Engineer: What surface does this antibody Fv cover on tubulin-specific chaperone A from Paramecium?

Analyst: It covers two helical stretches and the loop between them, a mix of hydrophobic, acidic and amide side chains. Structures and outcomes here are all computed rather than measured, with binding judged by a model's score for the interface.

Engineer: The target sequence is MAEAPLEKKIKVLMAASKRIQKEYLAYKNEIQLFENAIQGIEDNEENALKLKKQNELLVESKSMLPNTFQRLEEINQKLIDQVVELGMMNEELTEQAQQCIDQTQLFLNQINPAMI

The starting Fv is VH: EVQLQESGPSLVKPSQTLSLTCSVTGDSITRSYSSWIRKFPGNKLEYMGYINSKGSTNYHPSLKSRISITRDTSKNQYYLQLNSVTTEDTATYYCARRHLLYWGQGTSVTVSS VL: DIVLTQSPATLSVTPGDSVSLSCRASQSVLVFLHWYQQKSHESPRLLIKYASVRLSGIPSRFSGSGSGTDFTLSINSVETEDFGMYFCQQQSSGLYTFGGGTKLEIK

This is the structural model for those sequences.
């Protein structure tokens, strides 16, 4: 009756996928906030330092998107590999994991940086 | 050691209800999904639906109005009921379990007047 | 609604030939595709799970490859017991879909 290590790992990977998706969306929201703030600052000598600092924050947040995308790809691939290793033993967990894998793949396709 | 055996009529008249039984030995029907599949003349397979470990069902959309899959855990059996059959329901019917790893022998059902 | 298209419909070969059977999905199924064999008067038998993983007891002459929408079952050096029907099957949302099958027959 002990939960198999593989089944526990699959559950951890499903949770990680959802957390990383939320993290990606948080960076996207943060980027939008910085863009809005920059738009509200008049571009002149008085505001030059303020604009520089705001643009540095924007660039930093944008730099997190490719890393977060790659982490999500890696997690989803690990989840696929673990479901394959689980085989035919646990249909309920396989169904849940496949739903998570499919949802994660759709998310990845929608945010794919190569499509920008 | 897991064995599945279909049983039921080989001939059913149009408009009647087809009722089949799958008897399972070597595994409890509460431990995995229990499915029905049929093979038509011409070798086309159709997945009809399942009853899961907890008794919930899921059916092929084209069959939803006519199909029922039920079970009796005390007998370790599960059942197919297909209402209002036509000659197009003539097929070999299989029960299958554990991601379709285990299959019964199949039972040939002809729908004819 | 995922449609699996198998080709060719019939493949006539001499024992010893090597063959490839195609299965195409109408949309990506990732690696969630399985291959079955059904010989005359027998029930279907699972050969390959998850596109490429051969089940225990299946001869090494059987192999599977592909992902996404294009999948191949290969049989190196067909033996007389290999003749019969071959089906691909996708695993999606708990409702499985089968391809139309390829009949492997002796030339």
């Amino acid at each position: 009756m002990a939960e198999a290590p593989l089944e526990k790992k699959i559950k951890v990977l499903m949770a990680a996928s959802k957390r990383i998706q939320k993290e990606y969306l948080a960076y996207k929201n943060e980027i939008q906030l910085f863009e809005n703030a920059i738009q509200g600052i008049e571009d002149n000598e008085e505001n030059a330092l303020k604009l520089k600092k705001q643009n540095e924050l924007l660039v930093e947040s944008k730099s997190m998107l490719p890393n977060t995308f790659q982490r999500l790809e890696e997690i989803n691939q690990k989840l696929i590999d673990q479901v394959v290793e689980l085989g035919m033993m646990n249909e309920e967990l396989t169904e849940q994991a496949q739903q998570c894998i499919d949802q994660t793949q759709l998310f990845l396709n929608q945010i794919n940086p190569a499509m920008i | 050691e897991v064995q599945l055996q279909e049983s039921g009529p080989s001939l059913v008249k149009p408009s009647q209800t087809l009722s089949l039984t799958c008897s399972v030995t070597g595994d409890s029907i509460t431990r995995s999904y229990s499915s029905w599949i049929r093979k038509f003349p011409g070798n086309k397979l159709e997945y009809m639906g399942y009853i899961n470990s907890k008794g919930s069902t899921n059916y092929h959309p084209s069959l939803k109005s006519r199909i029922s899959i039920t079970r009796d855990t005390s007998k370790n059996q599960y059942y197919l009921q297909l209402n209002s059959v036509t000659t197009e329901d003539t097929a070999t019917y299989y029960c299958a379990r554990r991601h379709l790893l285990y299959w019964g022998q199949g039972t040939s059902v002809t729908v004819s007047s | 609604d995922i449609v699996l298209t198998q080709s060719p419909a019939t493949l006539s070969v001499t024992p010893g030939d090597s063959v490839s059977l195609s299965c195409r999905a109408s949309q990506s199924v990732l690696v969630f595709l399985h291959w079955y064999q059904q010989k005359s008067h027998e029930s279907p038998r699972l050969l390959i799970k998850y596109a490429s993983v051969r089940l225990s007891g299946i001869p090494s002459r059987f192999s599977g490859s592909g992902s996404g929408t294009d999948f191949t079952l290969s049989i190196n050096s067909v033996e007389t017991e290999d003749f019969g029907m071959y089906f691909c099957q996708q695993q999606s949302s708990g409702l499985y879909t089968f391809g139309g099958g390829t009949k492997l027959e002796i030339k």

How do we name residues?

Analyst: Numbering runs sequentially along each chain, with no antibody scheme. Binder residues carry VH or VL, and unprefixed residues are the target's. Each design is made from, and compared with, the incumbent, the best so far.

Engineer: What does the swap VH S32I do in CDR-H1?

Analyst: Computed binding goes down sharply. The serine only grazes E91, yet with isoleucine the model cannot place the Fv reliably. So slight a contact doesn't explain that, though a bulky, branched side chain may not fit this part of the loop. The starting design remains the incumbent.

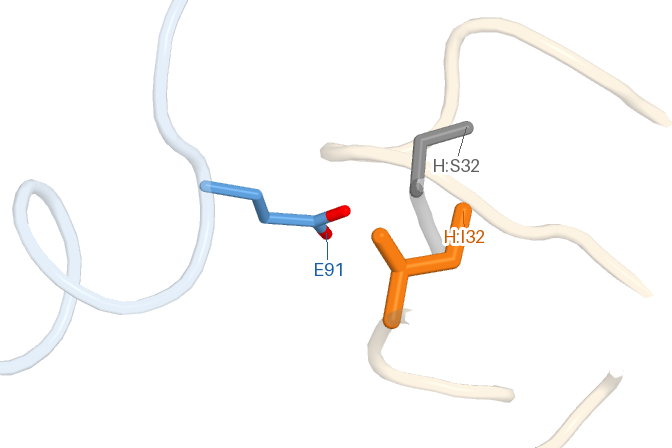
VH S32I beside E91, with the old side chain gray, the new one orange and target residues blue. Each close-up shows one of several predicted models, with close polar atoms joined by dashes; only those that persist from model to model count as bonds in the text.

Engineer: And VH Y50N, in CDR-H2?

Analyst: It is inferior by the score, so the tyrosine stays. Tyrosine hydrogen-bonds to E95, while asparagine makes no lasting contact. Asparagine can donate hydrogen bonds too, but is probably too short to reach from here.

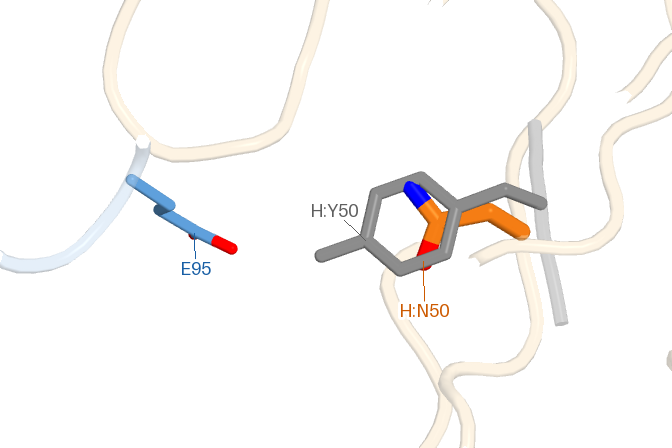
VH Y50N shown with E95.

Engineer: What about VL S92R, in CDR-L3?

Analyst: Computed binding goes up, making this the incumbent. Serine merely brushes Q98, whereas the long, positive arginine lies against D102 and forms a salt bridge, a plausible source of the gain. Elsewhere, VH R98 engages M89 and VL Y50 meets M88, while VL Q91 loses a hydrogen bond to Q98.

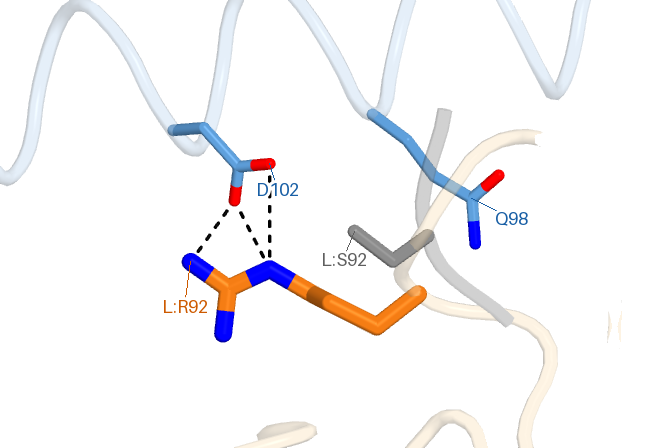
VL S92R shown with Q98 and D102.

Engineer: How does VH H99L fare in CDR-H3?

Analyst: It is superior by the score and joins VL S92R in the incumbent. Both side chains rest against M88, E91 and T94, and the backbone hydrogen bond to E91 persists, so those contacts don't explain the difference. Nonpolar leucine may simply suit the neighboring methionine better. VL Q91 also regains its hydrogen bond to Q98 and nestles against that residue.

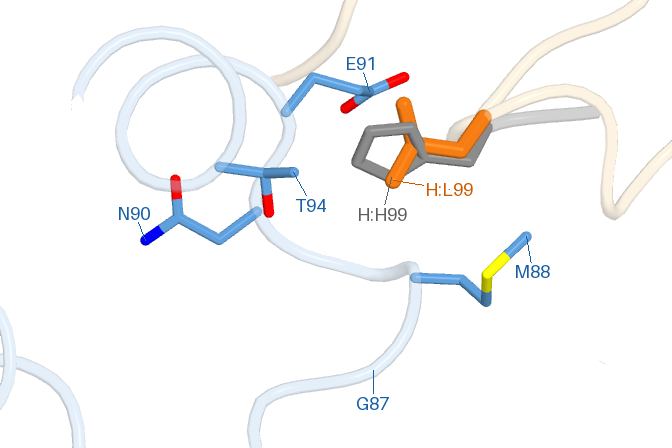
VH H99L shown with G87, M88, N90, E91 and T94.

Engineer: Suppose we combine VL L30S, V31F and F32K in CDR-L1 with VL Y50Q in CDR-L2?

Analyst: That design is far inferior by the score and is dropped. No dependable binding arrangement emerges. In the incumbent, VL L30 and VL V31 touch the target lightly, but VL F32 covers V83, Q98 and I101, and VL Y50 covers V83, V84, G87 and M88 while hydrogen-bonding to the G87 backbone. Replacing both rings with polar chains probably spoils a hydrophobic fit, though the four swaps can't be separated.

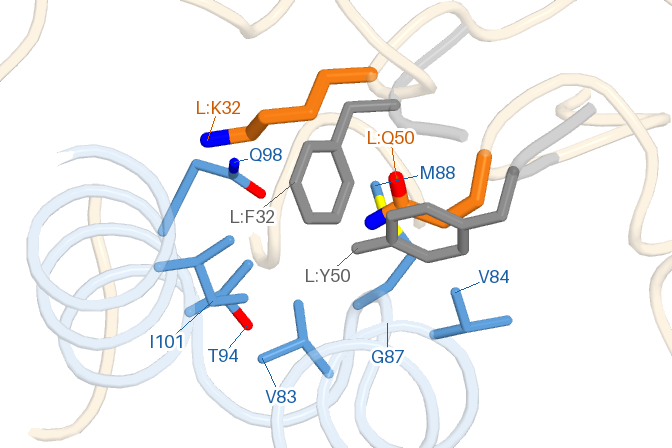
VL Y50Q and VL F32K shown with V83, V84, G87, M88, Q98 and I101.

Engineer: What happens with VH S32G?

Analyst: Computed binding is about unchanged, and the incumbent stands. Glycine skims E91 just as serine does, while VL R92 loses its packing against D102. With isoleucine faring so badly here, small size appears to matter more than the serine hydroxyl.

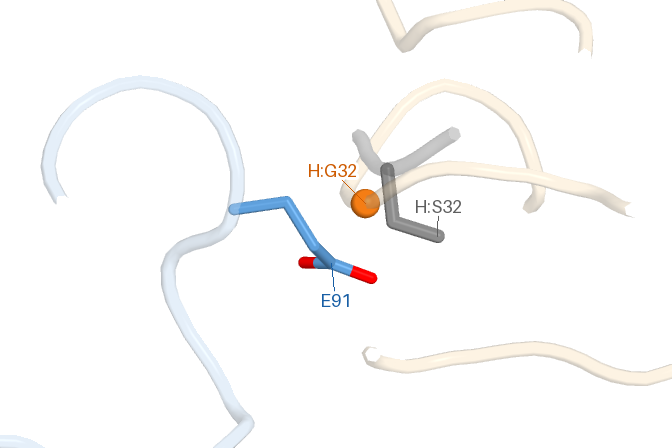
VH S32G shown with E91.

Engineer: And VH S32G together with VL L30W, Q91H and L95Q?

Analyst: Computed binding goes up, and all four swaps enter the incumbent. Where leucine only skirted I80, I101 and D102, VL W30 lies across I80, I101 and Q105 and hydrogen-bonds to D102. An indole offers both a broad nonpolar face and an NH donor, which suits that mixed patch.

VL H91, in CDR-L3, keeps the hydrogen bonds to Q98 but not the packing. VH G32 remains marginal, and VL Q95 stays off the target, like the leucine before it. Elsewhere, VH S53 bonds to E92 and VL S93 to Q98 and D102, while some packing against M88, T94 and E95 goes. The tryptophan is a tempting explanation, but no design isolates it.

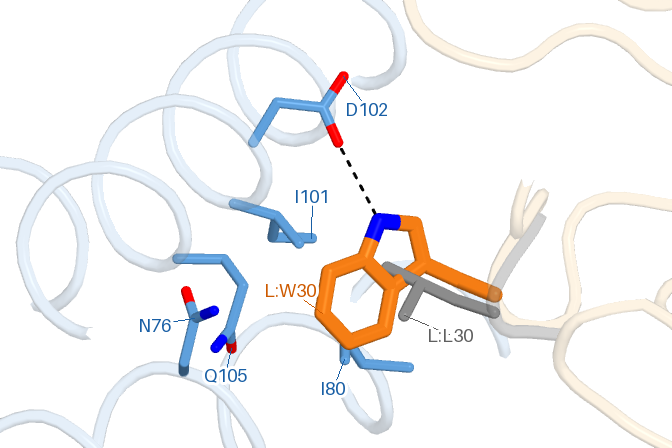
VL L30W shown with N76, I80, I101, D102 and Q105.

Engineer: What comes of VH Y33H in CDR-H1, plus VL W30I, H91F and S93G?

Analyst: The design is roughly level by the score, so none is kept. VH H33 holds E91 but gives up E92 and E95. VL I30 retains only I80, VL F91 keeps only its backbone bond to Q98, and VL G93 loses the bonds to Q98 and D102. A new salt bridge from VH R98 to E91 and contact between VL L46 and M88 may compensate. This cautions against crediting the tryptophan too heavily.

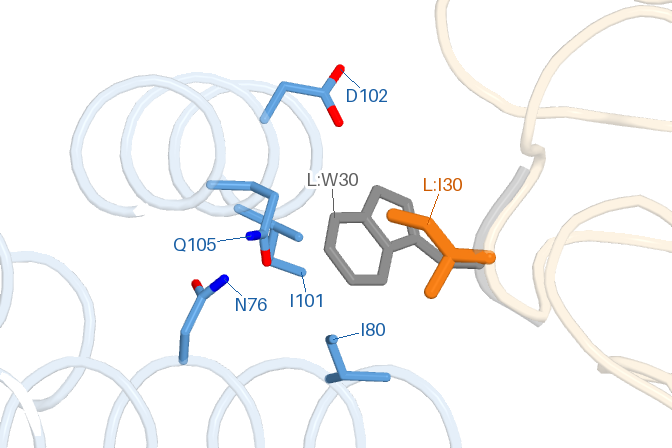
VL W30I shown with N76, I80, I101, D102 and Q105.

Engineer: How about VH Y102V, in CDR-H3?

Analyst: Computed binding holds steady, and the incumbent is retained. Tyrosine leans on M89, which the smaller valine doesn't reach, and VH R98 gains the salt bridge to E91. The ring's contact looks dispensable.

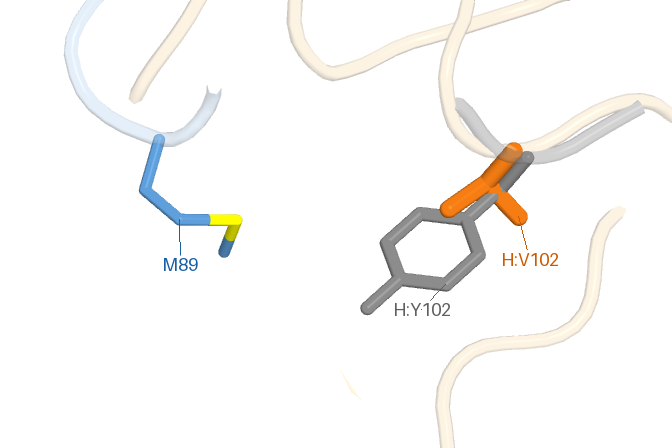
VH Y102V shown with M89.

Engineer: What does VH Y33N give?

Analyst: It about ties by the score and isn't adopted. Asparagine keeps the backbone hydrogen bond and packing at E91, but loses the tyrosine's contact with E92 and bond to E95. At E92, a salt bridge from VH K54 replaces the bond from VH S53. The E91 contacts may be what counts at this position.

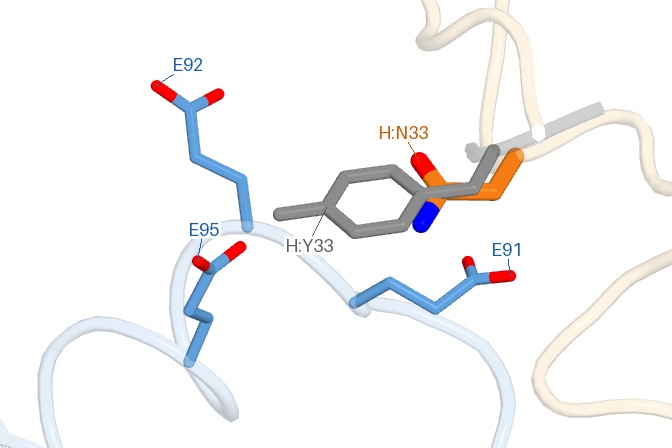
VH Y33N shown with E91, E92 and E95.

Engineer: Now take VH Y50M, VH R97S in CDR-H3, and VL S93T and G94E in CDR-L3.

Analyst: Computed binding stays much the same, as does the incumbent. VH M50 loses the bond to E95, VL T93 loses those to Q98 and D102, and VH position 97 remains peripheral to E91. VL E94 presses against E95, putting like charges together. VH L99 also loses its backbone bond to E91.

New salt bridges from VH K54 to E92 and VH R98 to E91 may offset these costs, but the contacts don't settle it. Losing the VH Y50 bond isn't always damaging, then, and may not be the whole reason asparagine fares poorly there.

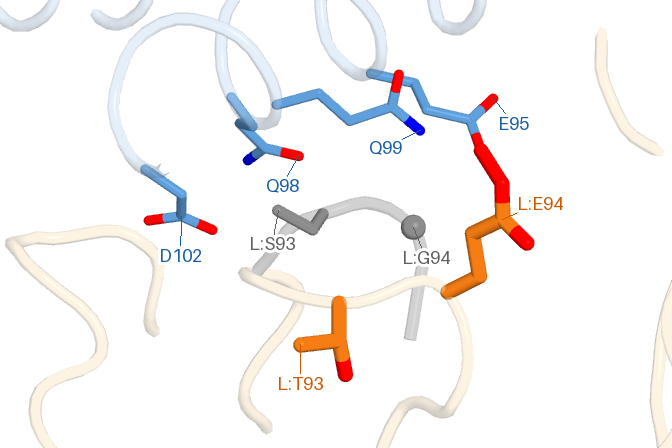
VL S93T and VL G94E shown with E95, Q98, Q99 and D102.

Engineer: What of VH L99G and L101P in CDR-H3, with VL Y50F and, in CDR-L3, VL Y96G?

Analyst: Computed binding goes down a long way, and the design is discarded. Both leucines lie against M88. Glycine leaves only a faint touch there and loses the backbone bond to E91, while proline makes no stable contact. VL F50 keeps V84 and G87 but loses V83 and, lacking a hydroxyl, the bond to G87. VL G96 gives up a slight contact with E91, and VH R98 lets go of M89. Uncovering the methionine loop is a likely cause, though no single swap can be blamed.

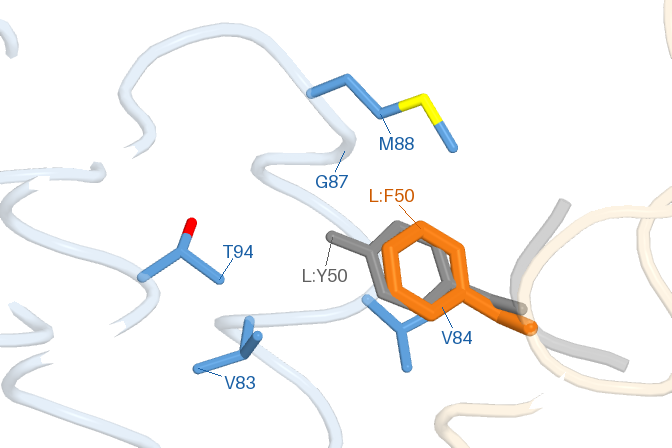
VL Y50F shown with V83, V84, G87, M88 and T94.

Engineer: And VH Y33H by itself?

Analyst: It is comparable by the score, leaving the incumbent in place. Like asparagine, histidine preserves the E91 contacts and drops E92 and E95, while VH R98 bridges to E91. A backbone hydrogen bond needs no particular side chain, which may explain the tolerance.

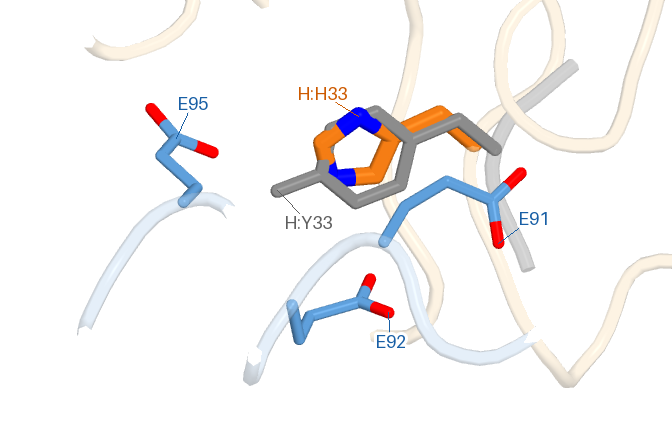
VH Y33H shown with E91, E92 and E95.

Engineer: Where does VH Y102L land?

Analyst: Computed binding hardly moves, and the tyrosine is kept. Leucine, like valine, fails to hold M89. VH K54 takes over from VH S53 at E92, and VH R98 pairs with E91. Again, an aromatic ring seems unnecessary here.

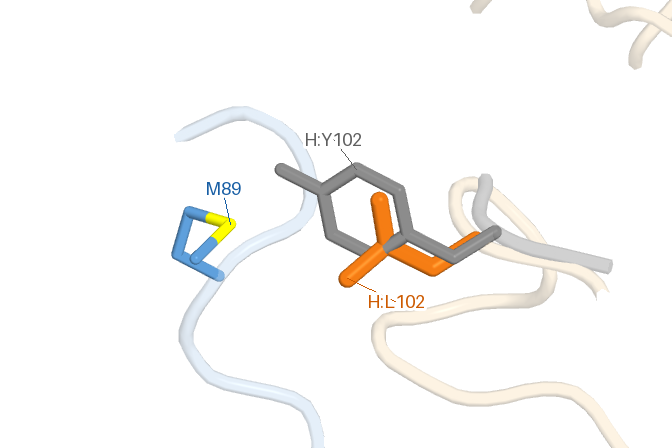
VH Y102L shown with M89.

Engineer: What is the result for VL G94R?

Analyst: The design is about even by the score and isn't carried forward. Glycine only brushes E95 and Q98, while arginine lies along E95 and forms a salt bridge. VH K54 and VH R98 gain bridges too, but VL R92 loses packing against D102, VL S93 its backbone bond to Q98, and VH S53 its bond to E92. The gains and losses may cancel. Since glutamate is also tolerated here, albeit among other swaps, charge seems to matter little at this position.

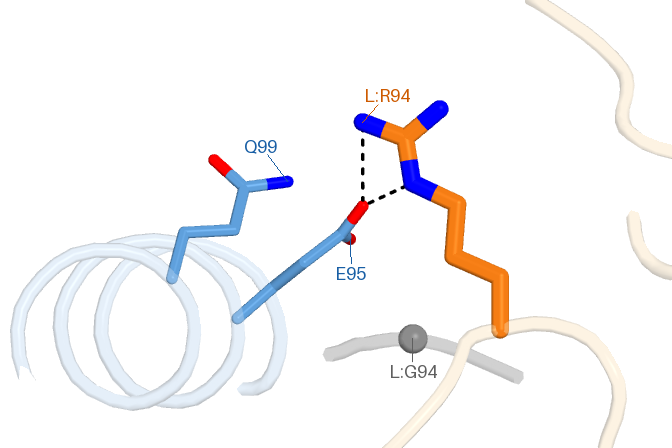
VL G94R shown with E95 and Q99.

Engineer: How does VH Y33F compare?

Analyst: Computed binding is essentially the same, so the incumbent holds. Phenylalanine keeps the contacts with E91 and E92 and loses just the hydrogen bond to E95, while VH R98 bridges to E91. The hydroxyl appears to add little.

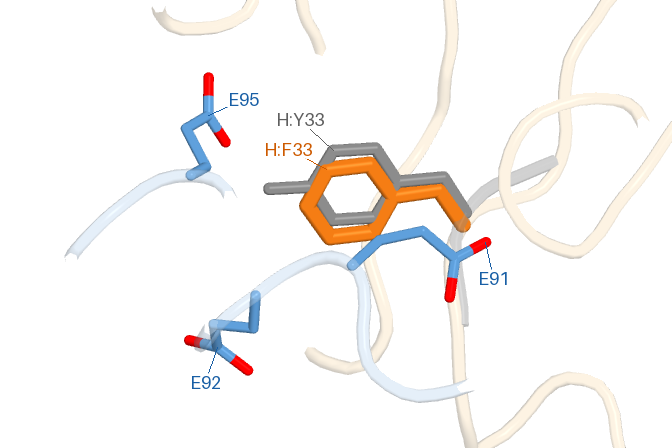
VH Y33F shown with E91, E92 and E95.

Engineer: And VH Y33W?

Analyst: It is on a par by the score, and isn't kept. The larger ring lies over E91, E92 and E95 and retains the backbone bond to E91, but neither it nor VH Y50 now hydrogen-bonds to E95. VH R98 bridges to E91 and VL L46 meets M88. Extra bulk over these glutamates brings no predicted benefit.

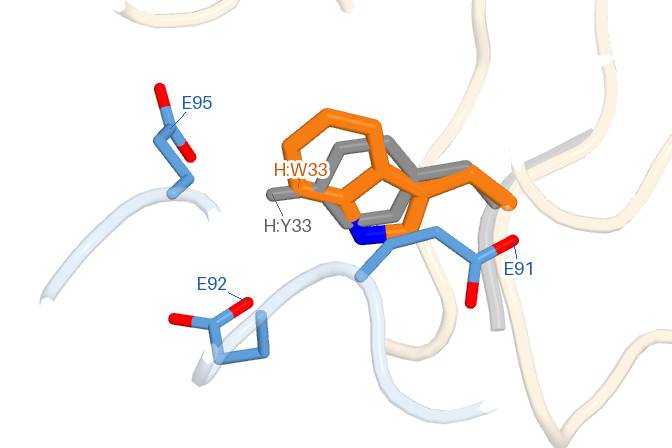
VH Y33W shown with E91, E92 and E95.

Engineer: What does VL F32D do in CDR-L1?

Analyst: It is markedly inferior by the score, so phenylalanine stays. The ring's packing against V83, Q98 and I101 gives way to a hydrogen bond to Q98. VL W30 picks up Q98 but loses D102 and Q105, and VH Y50 loses E95. A short, charged side chain is probably a poor cover for this hydrophobic patch, which also fits the combination containing lysine here.

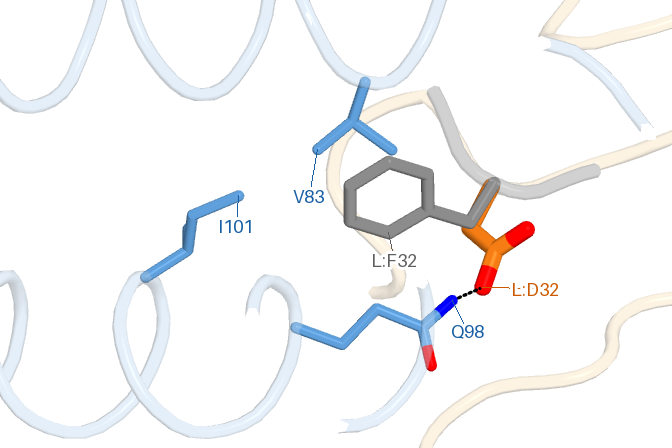
VL F32D shown with V83, Q98 and I101.

Engineer: Which design is best overall?

Analyst: The one carrying VH S32G and H99L with VL L30W, Q91H, S92R and L95Q. It is far superior to the start by the score, and its predicted interface is confident.

Its sequence is VH: EVQLQESGPSLVKPSQTLSLTCSVTGDSITRGYSSWIRKFPGNKLEYMGYINSKGSTNYHPSLKSRISITRDTSKNQYYLQLNSVTTEDTATYYCARRLLLYWGQGTSVTVSS VL: DIVLTQSPATLSVTPGDSVSLSCRASQSVWVFLHWYQQKSHESPRLLIKYASVRLSGIPSRFSGSGSGTDFTLSINSVETEDFGMYFCQQHRSGQYTFGGGTKLEIK

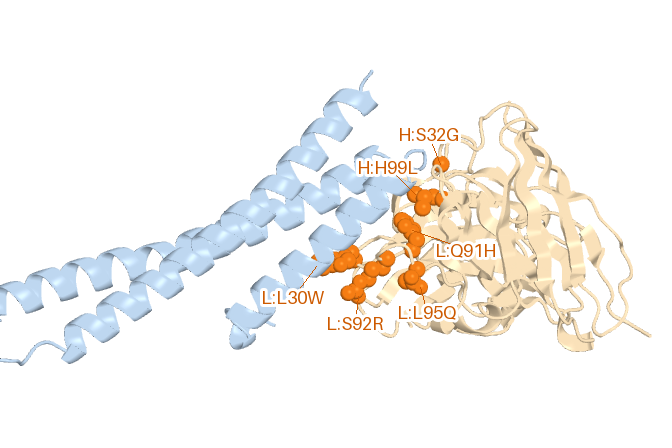
The whole final complex, with the target pale blue, the binder pale orange and side chains that differ from the start as orange spheres.

Engineer: So what does this target want from a binder?

Analyst: The predictions favor nonpolar cover over its hydrophobic residues, with polar partners alongside. VL F32 against V83 and I101 and leucine at VH 99 against M88 have support from single swaps, as does arginine at VL 92 opposite D102. Tyrosine at VL 50 over V83, V84 and G87 and leucine at VH 101 by M88 look worth keeping, though that evidence comes from combinations. Tryptophan at VL 30 fits near I80 and I101 but isn't shown to be essential.

They also favor a small residue at VH 32, and tyrosine over asparagine at VH 50, facing E95. VH 33, VH 102 and VL 94 accept varied side chains without gain, so an extra salt bridge is no guarantee of better computed binding. The changes to avoid are branched bulk at VH 32, charge at VL 32 and, probably, stripping away the side chains around M88.